A minibinder against a peptidylprolyl isomerase

Our target is a peptidylprolyl isomerase from Acaulospora morrowiae, or possibly one domain of it: MVLKSKMIEFSKTVCIETIKPGDGKTYPKKGDTVKINYVGKFQDGRIFASTQAGYAFECKIGVGQVIKGWDEGVMKLSLGEQARLTIPPEDAYGSHGFGSVIGPDSTLIFDIELLGIS

Our starting design is a minibinder of 69 residues: QEEREKEELVRELRELIRKLREKVKENPDLRRKFGKYNTMLSNAVQNYRQYSIEILREFIEILREFLNQ

Modelled complex:
């Protein structure tokens, strides 16, 4: 038995939990620039990265400028949505990790607010 | 003192990120690796005060090694 209410595309391992709904109408498309606030943390709750107030992160989405879990997950958020993305290592930093900050085979949790699409 | 050193490390990190973007434009096969680096390194540049000097230097070394390939 599997909870498929959050099932998203072919990535069965990325889990999206809505914290606060967005407008339910405006979604990023591949190549759009998204403006995001986020907190990235490990499963034990330690924060490894975050935006600061007034300094949102911007990137083109769906084109490999960010980890795969973001490319797939952020396009499913509507404008203004706050969501928690739980991203398995296969869609994040895999067996290599990233320096000493992210160890091998790390599942990452991102609390994301989608602030803008342009 | 410490903040000044961090500012110097961040200046170097920005330059290396610029070079990484140029390398990825010339070699599309590197795009997925760019995404992994870009997420962490862009945050480090924006929020460098929350990282230690040792971590910032580590990020610089990781990027230099990638650029030398």
């Amino acid at each position: 038995m599997v909870l498929k209410s959050k099932m998203i595309e072919f990535s069965k391992t990325v889990c999206i939990e809505t914290i606060k709904p967005g407008d339910g109408k405006t979604y990023p498309k591949k190549g759009d620039t998204v403006k995001i606030n986020y907190v990235g943390k490990f499963q034990d709750g330690r924060i490894f990265a975050s935006t600061q107030a007034g300094y949102a992160f911007e990137c083109k989405i769906g084109v490999g400028q960010v980890i795969k879990g973001w490319d797939e997950g952020v396009m499913k958020l509507s404008l203004g949505e706050q969501a928690r993305l739980t991203i398995p290592p296969e869609d994040a930093y895999g067996s290599h990790g990233f320096g000493s900050v992210i160890g091998p085979d790390s599942t990452l949790i991102f609390d994301i607010e989608l602030l803008g699409i342009s | 003192q410490e903040e000044r050193e961090k500012e110097e490390l961040v200046r170097e990190l920005r330059e290396l990120i610029r070079k990484l973007r140029e390398k990825v434009k010339e070699n599309p096969d590197l795009r997925r690796k760019f995404g992994k680096y870009n997420t962490m390194l862009s945050n480090a540049v924006q929020n460098y005060r929350q990282y230690s000097i040792e971590i910032l230097r580590e990020f610089i070394e990781i990027l230099r090694e990638f650029l030398n390939q």

The site on the target includes a hydrophobic pocket formed by Y38, F57, V66, I67, W70 and F110. Nearby, the target offers a stretch from F48 to Q52 with accessible backbone, and a loop carrying Y93, F98, V101 and I102. The binder lays its second helix across this site, while its third helix meets the loop. Every structure here, and every judgment of how a mutation affects binding, is computed rather than measured.

We begin with T39I, in the second helix, where the threonine only grazes the target's Y38, F57, V66 and Y93. This mutation is predicted to improve binding greatly. The isoleucine settles against the target's Y38, F57, V66, I67 and W70, although the binder's Y51 loses a hydrogen bond to the backbone of target F48. Trading a hydroxyl for more hydrocarbon probably fills the greasy pocket better. We carry T39I forward.

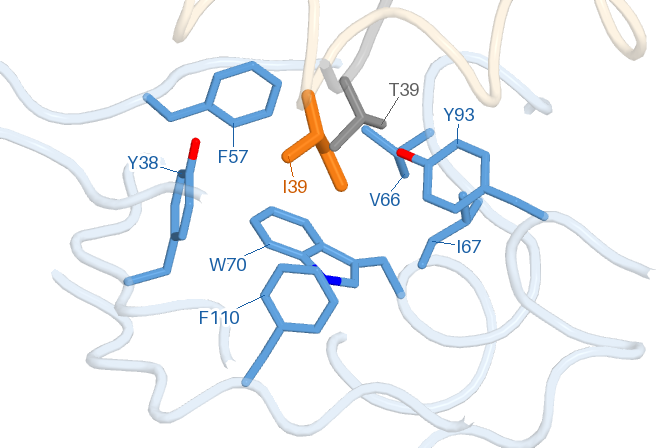
T39I, with the old side chain in gray, the new one in orange, and target residues including Y38, F57, I67 and W70 in blue. Here and below, any dashes link polar atoms that lie close in one sampled model; the discussion ignores those that don't recur across predictions.

The next variant combines R31I, R32E, N38H and M40A. Both arginines brush target G64, N38 hydrogen-bonds to the backbone of target Q65, and M40 lies against the target's F48, F98, V101 and I102. In the prediction, this binder falls far short of the best design so far. I31 rests on target G64, E32 has no steady partner, and H38 keeps the hydrogen bond while adding target F57. A40 reaches only target F98. I suspect the lost methionine packing, but these mutations cannot be separated.

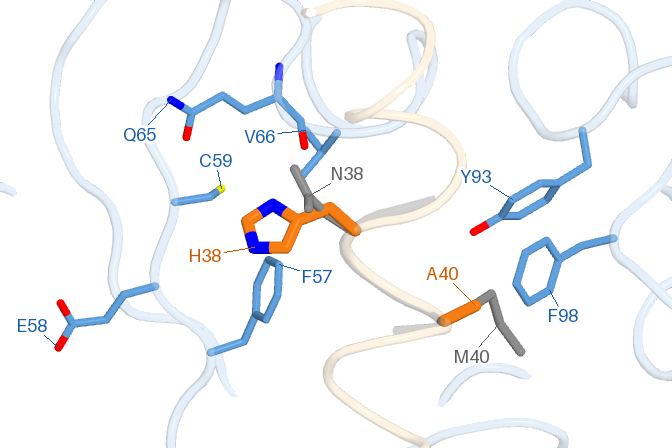
M40A and N38H, with the target's F57, Q65, Y93 and F98.

Now take N38R alone, replacing the asparagine that bonds to the backbone of target Q65. The computed verdict on binding is that it worsens. The arginine leans on the target's F57 and Q65, but the hydrogen bond is gone. A short, well-placed polar contact seems to be worth more here than packing from a long, flexible chain.

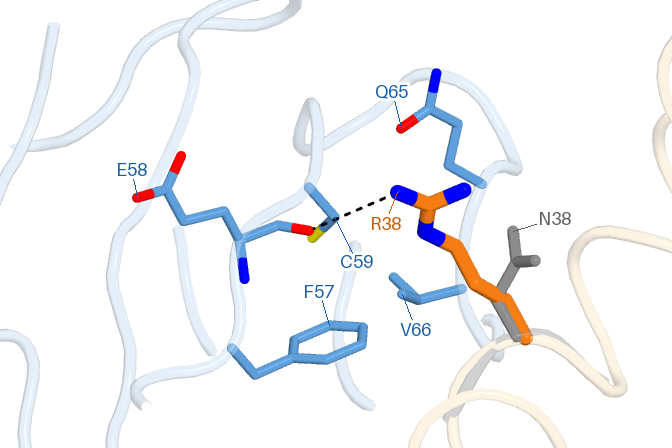
N38R beside the target's F57, Q65 and V66.

Further along the helix comes N43K. The asparagine touches target A49 and hydrogen-bonds to the backbone of target S50. The mutation sharply weakens modelled binding. Lysine retains both contacts and also presses on S50, but the binder's N47, one turn away, loses its own bond to that backbone. The longer, charged side chain may be disturbing its neighbor's fit.

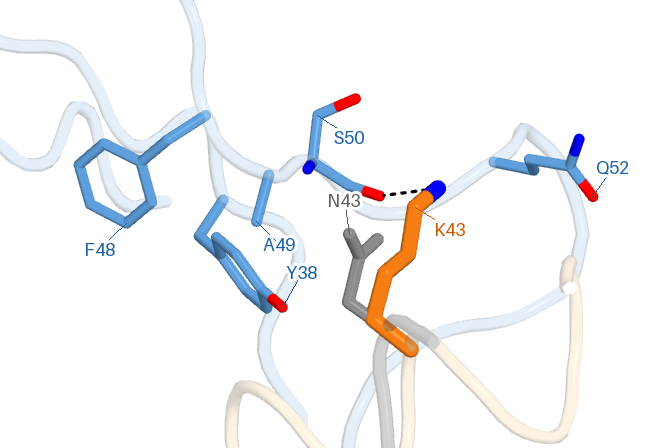
N43K with the target's Y38, A49, S50 and Q52.

Consider S42V, N43V, E58S and I62V together. S42 sits against target F57, and N43 against the target's A49 and S50. On the third helix, E58 hydrogen-bonds to target S100 and I62 touches target F98. Should the binder carry all four, its affinity is expected to fall steeply. V42, S58 and V62 keep those partners, but V43 loses the bond to target S50, and the binder's I39 shifts from target F57 toward F110. That missing bond could matter, as could placing adjacent valines, which are poor helix formers, in the second helix.

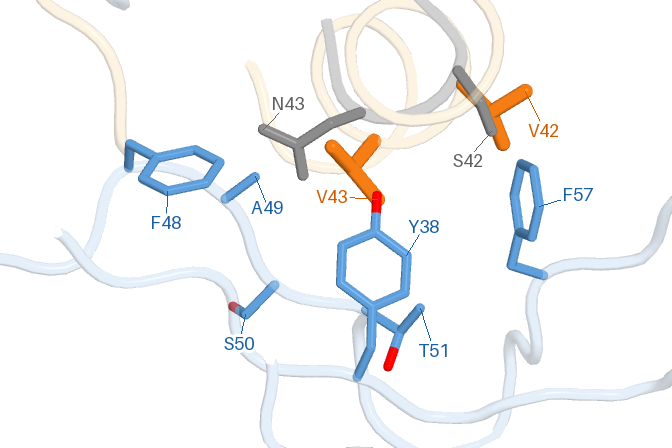
N43V and S42V with the target's Y38, A49, S50 and F57.

With M40L, we return to the methionine lying on the target's F48, F98, V101 and I102. I'd call this one neutral for predicted binding. Leucine covers much the same patch, exchanging target V101 for Y93, which suggests that either sizable hydrophobic residue can do the job. The methionine stays.

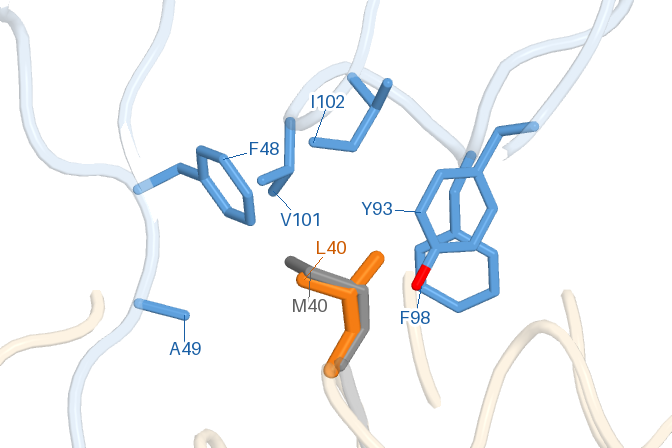
M40L among the target's F48, Y93, F98, V101 and I102.

Another variant brings I39W, N43D, Q46L and Q50S. I39 occupies the pocket, N43 bonds to target S50, Q46 rests on target Y55, and Q50 skims target Q52. The combination is predicted to weaken binding severely. No reliable bound arrangement emerges, so we have no new contacts to read. Tryptophan may be too large for the pocket, and aspartate cannot donate a side-chain hydrogen bond as asparagine does, but both explanations are guesses.

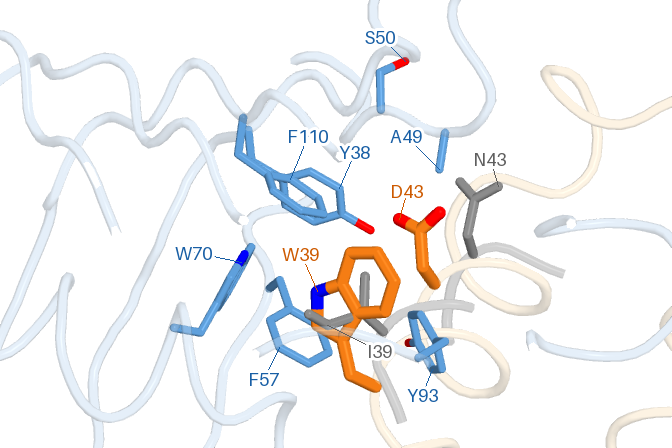
I39W and N43D with the target's Y38, S50, F57, W70 and F110.

Next is Y37M, at a second-helix tyrosine that contacts the target's Y93 and F98. As modelled, this binder outperforms the best design so far. The methionine touches only target F98, so the contacts do not explain the gain. Perhaps a flexible chain fits beside that ring more easily. We keep Y37M along with T39I.

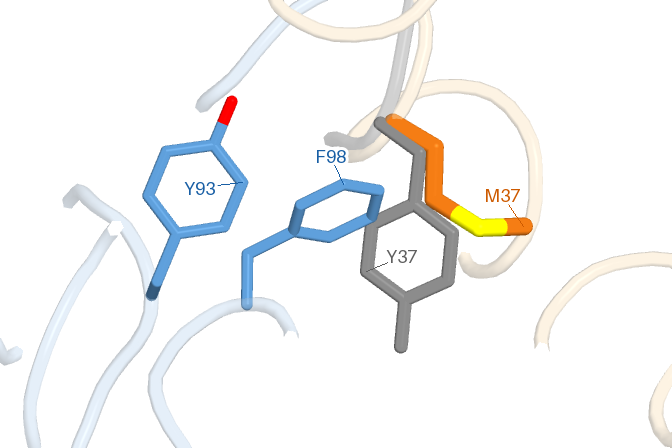
Y37M beside the target's Y93 and F98.

On the third helix, I55V shortens a side chain that rests against target V101. Here the verdict is that predicted binding holds about steady. Valine makes only glancing contact with the target's S100 and V101, so close packing at this spot appears to contribute little. We stay with isoleucine.

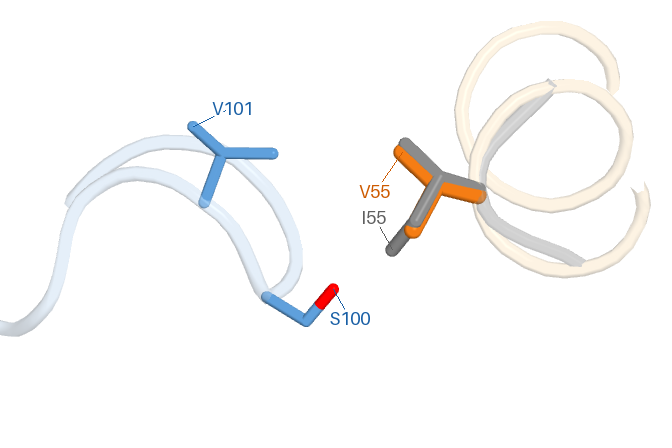
I55V with the target's S100 and V101.

N38R now comes up with Y37M in place, and the asparagine is still bonded to the backbone of target Q65. The mutation weakens computed binding to the target. Once again arginine gives up that bond to lie against the target's F57 and Q65. Seeing the same trade in two backgrounds supports the idea that the hydrogen bond matters.

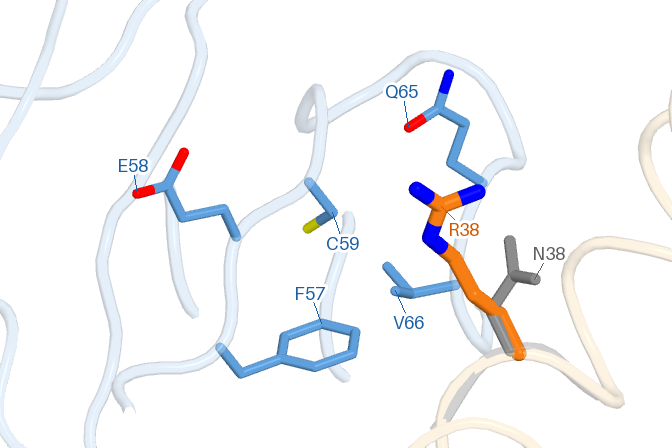
N38R near the target's F57, Q65 and V66.

F59Y adds a hydroxyl to a third-helix ring that contacts the target's F98 and V101. If the binder carries it, its affinity is expected to stay about the same. Tyrosine keeps both partners, so the ring presumably does the work while the hydroxyl is tolerated. The phenylalanine remains.

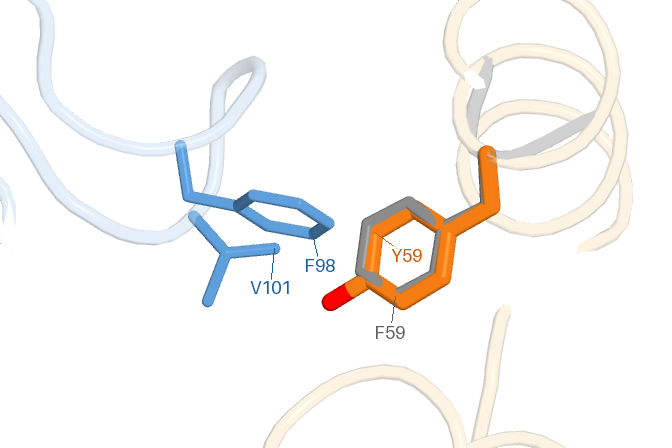
F59Y with the target's F98 and V101.

Now we have R31K, G35K, M40E and F59K. R31 grazes target G64, and G35 lightly meets the target from G64 through I67. M40 and F59 both lie on the target's F98 and V101, with M40 also reaching its F48, Y93 and I102. I'd call this variant a heavy loser in predicted binding. It cannot be placed on the target with confidence. Putting charges against a hydrophobic patch is a plausible cause, and so is crowding where the glycine was.

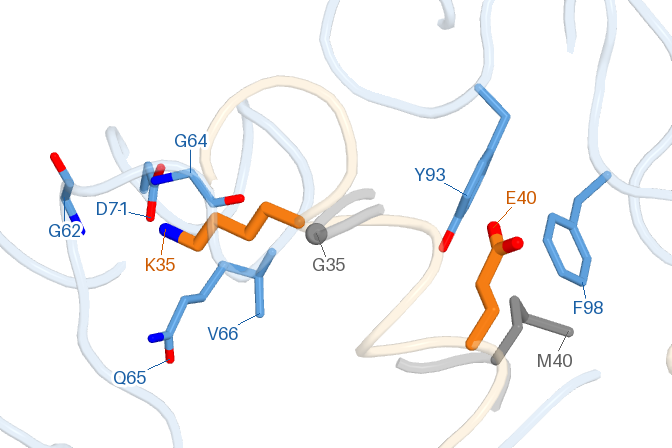
M40E and G35K, with the variant laid onto the earlier design's pose, near the target's G64, Q65, V66, Y93 and F98.

The following variant contains E26D, S42N, N43S and R57K. E26, in a loop, and R57, on the third helix, have no steady target contact. S42 touches target F57, while N43 touches target A49 and bonds to the backbone of target S50. Together these mutations are predicted to improve binding. N42 keeps its packing and adds a hydrogen bond to target Y38, S43 preserves the asparagine's contacts, and D26 and K57 still lack partners.

The neighbors adjust too. The binder's I39 gains a backbone hydrogen bond with target Y38, N38 reaches target F57, and Q46 reaches target T51, while M40 and N47 lose packing against the target's Y93 and Q52, respectively. The pair at 42 and 43 is the likeliest source of the gain, through a better hydrogen-bond network, though no variant isolates it. All four mutations go forward.

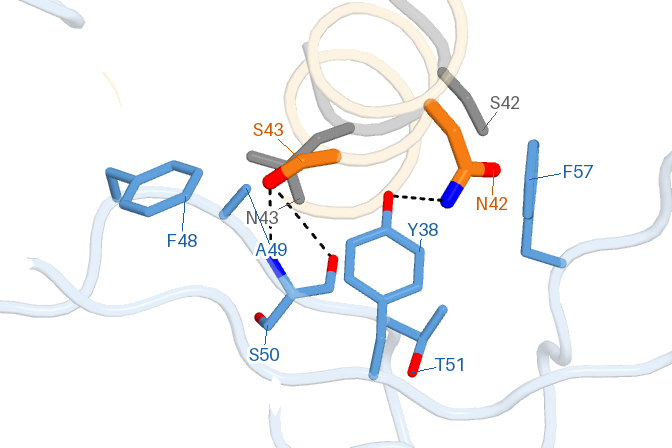
N43S and S42N with the target's Y38, A49, S50, T51 and F57.

E61Q removes a charge from a third-helix position with no lasting target contact. By computation, the binder performs much like the best design so far. Glutamine finds no partner either, which probably explains the indifference, and we keep the glutamate.

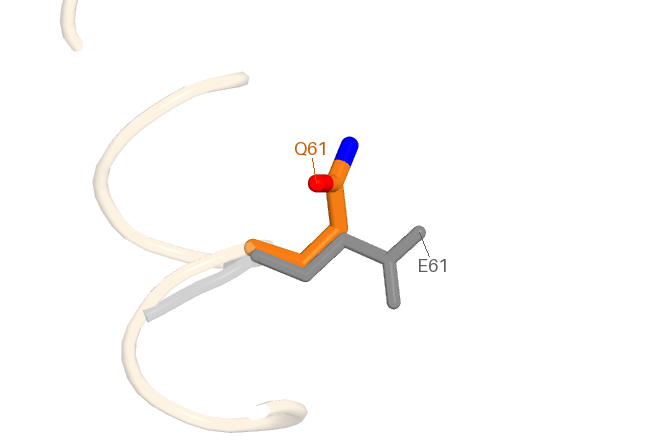
E61Q, with no target residue close enough to be drawn.

Then come G35S, I39S, N42W and F59W. G35 skims the target from G64 to V66, I39 fills the pocket, N42 engages the target's Y38 and F57, and F59 rests on its F98 and V101. The predicted verdict is much worse binding, with no dependable bound structure. Serine at 39 would plausibly leave the pocket underfilled, and the added bulk elsewhere could clash, but we cannot blame any single mutation.

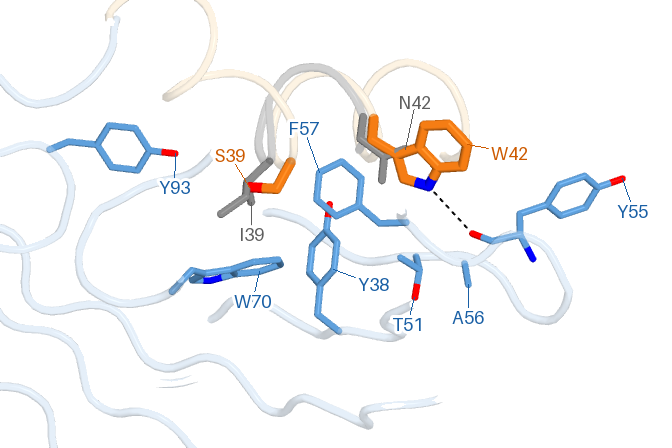
I39S and N42W with the target's Y38, Y55, F57 and W70.

R31E reverses the charge of a second-helix residue that just brushes target G64. It leaves modelled binding essentially unchanged. Glutamate makes only faint contact with the target's G64 and Q65, suggesting that charge matters little at this edge. The arginine stays.

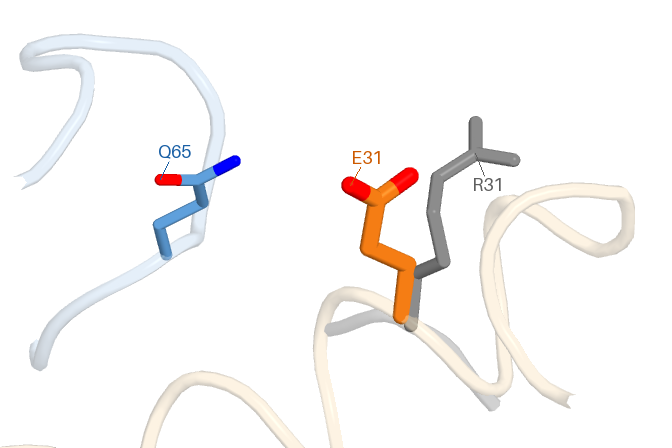
R31E beside the target's Q65.

The best design overall therefore carries E26D, Y37M, T39I, S42N, N43S and R57K. It is predicted to bind far better than the starting design, and its interface is modelled with confidence.

Here is its sequence: QEEREKEELVRELRELIRKLREKVKDNPDLRRKFGKMNIMLNSAVQNYRQYSIEILKEFIEILREFLNQ

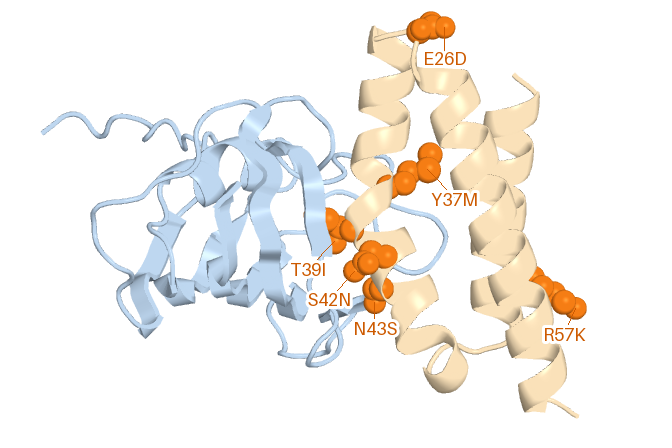
The whole final complex, with the target in pale blue, the binder in pale orange, and side chains that differ from the start as orange spheres.

So what does this target want? Above all, the predictions favor a medium-sized hydrophobic side chain, here isoleucine, at binder position 39, reaching the target's Y38, V66, I67, W70 and F110. They also favor hydrophobic cover around target F98, with methionine at binder position 37, methionine or leucine at 40, and phenylalanine or tyrosine at 59.

Around that core they favor compact polar side chains: the binder's N38 bonding to the backbone of target Q65, and N42 with S43 bonding to target Y38 and the backbone of target S50. The binder's Q46, N47 and E58 supply further modelled hydrogen bonds, though none is tested alone, while positions 31, 55 and 61 tolerate the single mutations tried. The predictions argue against arginine at 38 and lysine at 43. More tentatively, since the evidence comes from combined mutations, they discourage tryptophan or serine at 39, alanine at 40, charges at 40 or 59, and larger residues in place of the glycine at 35.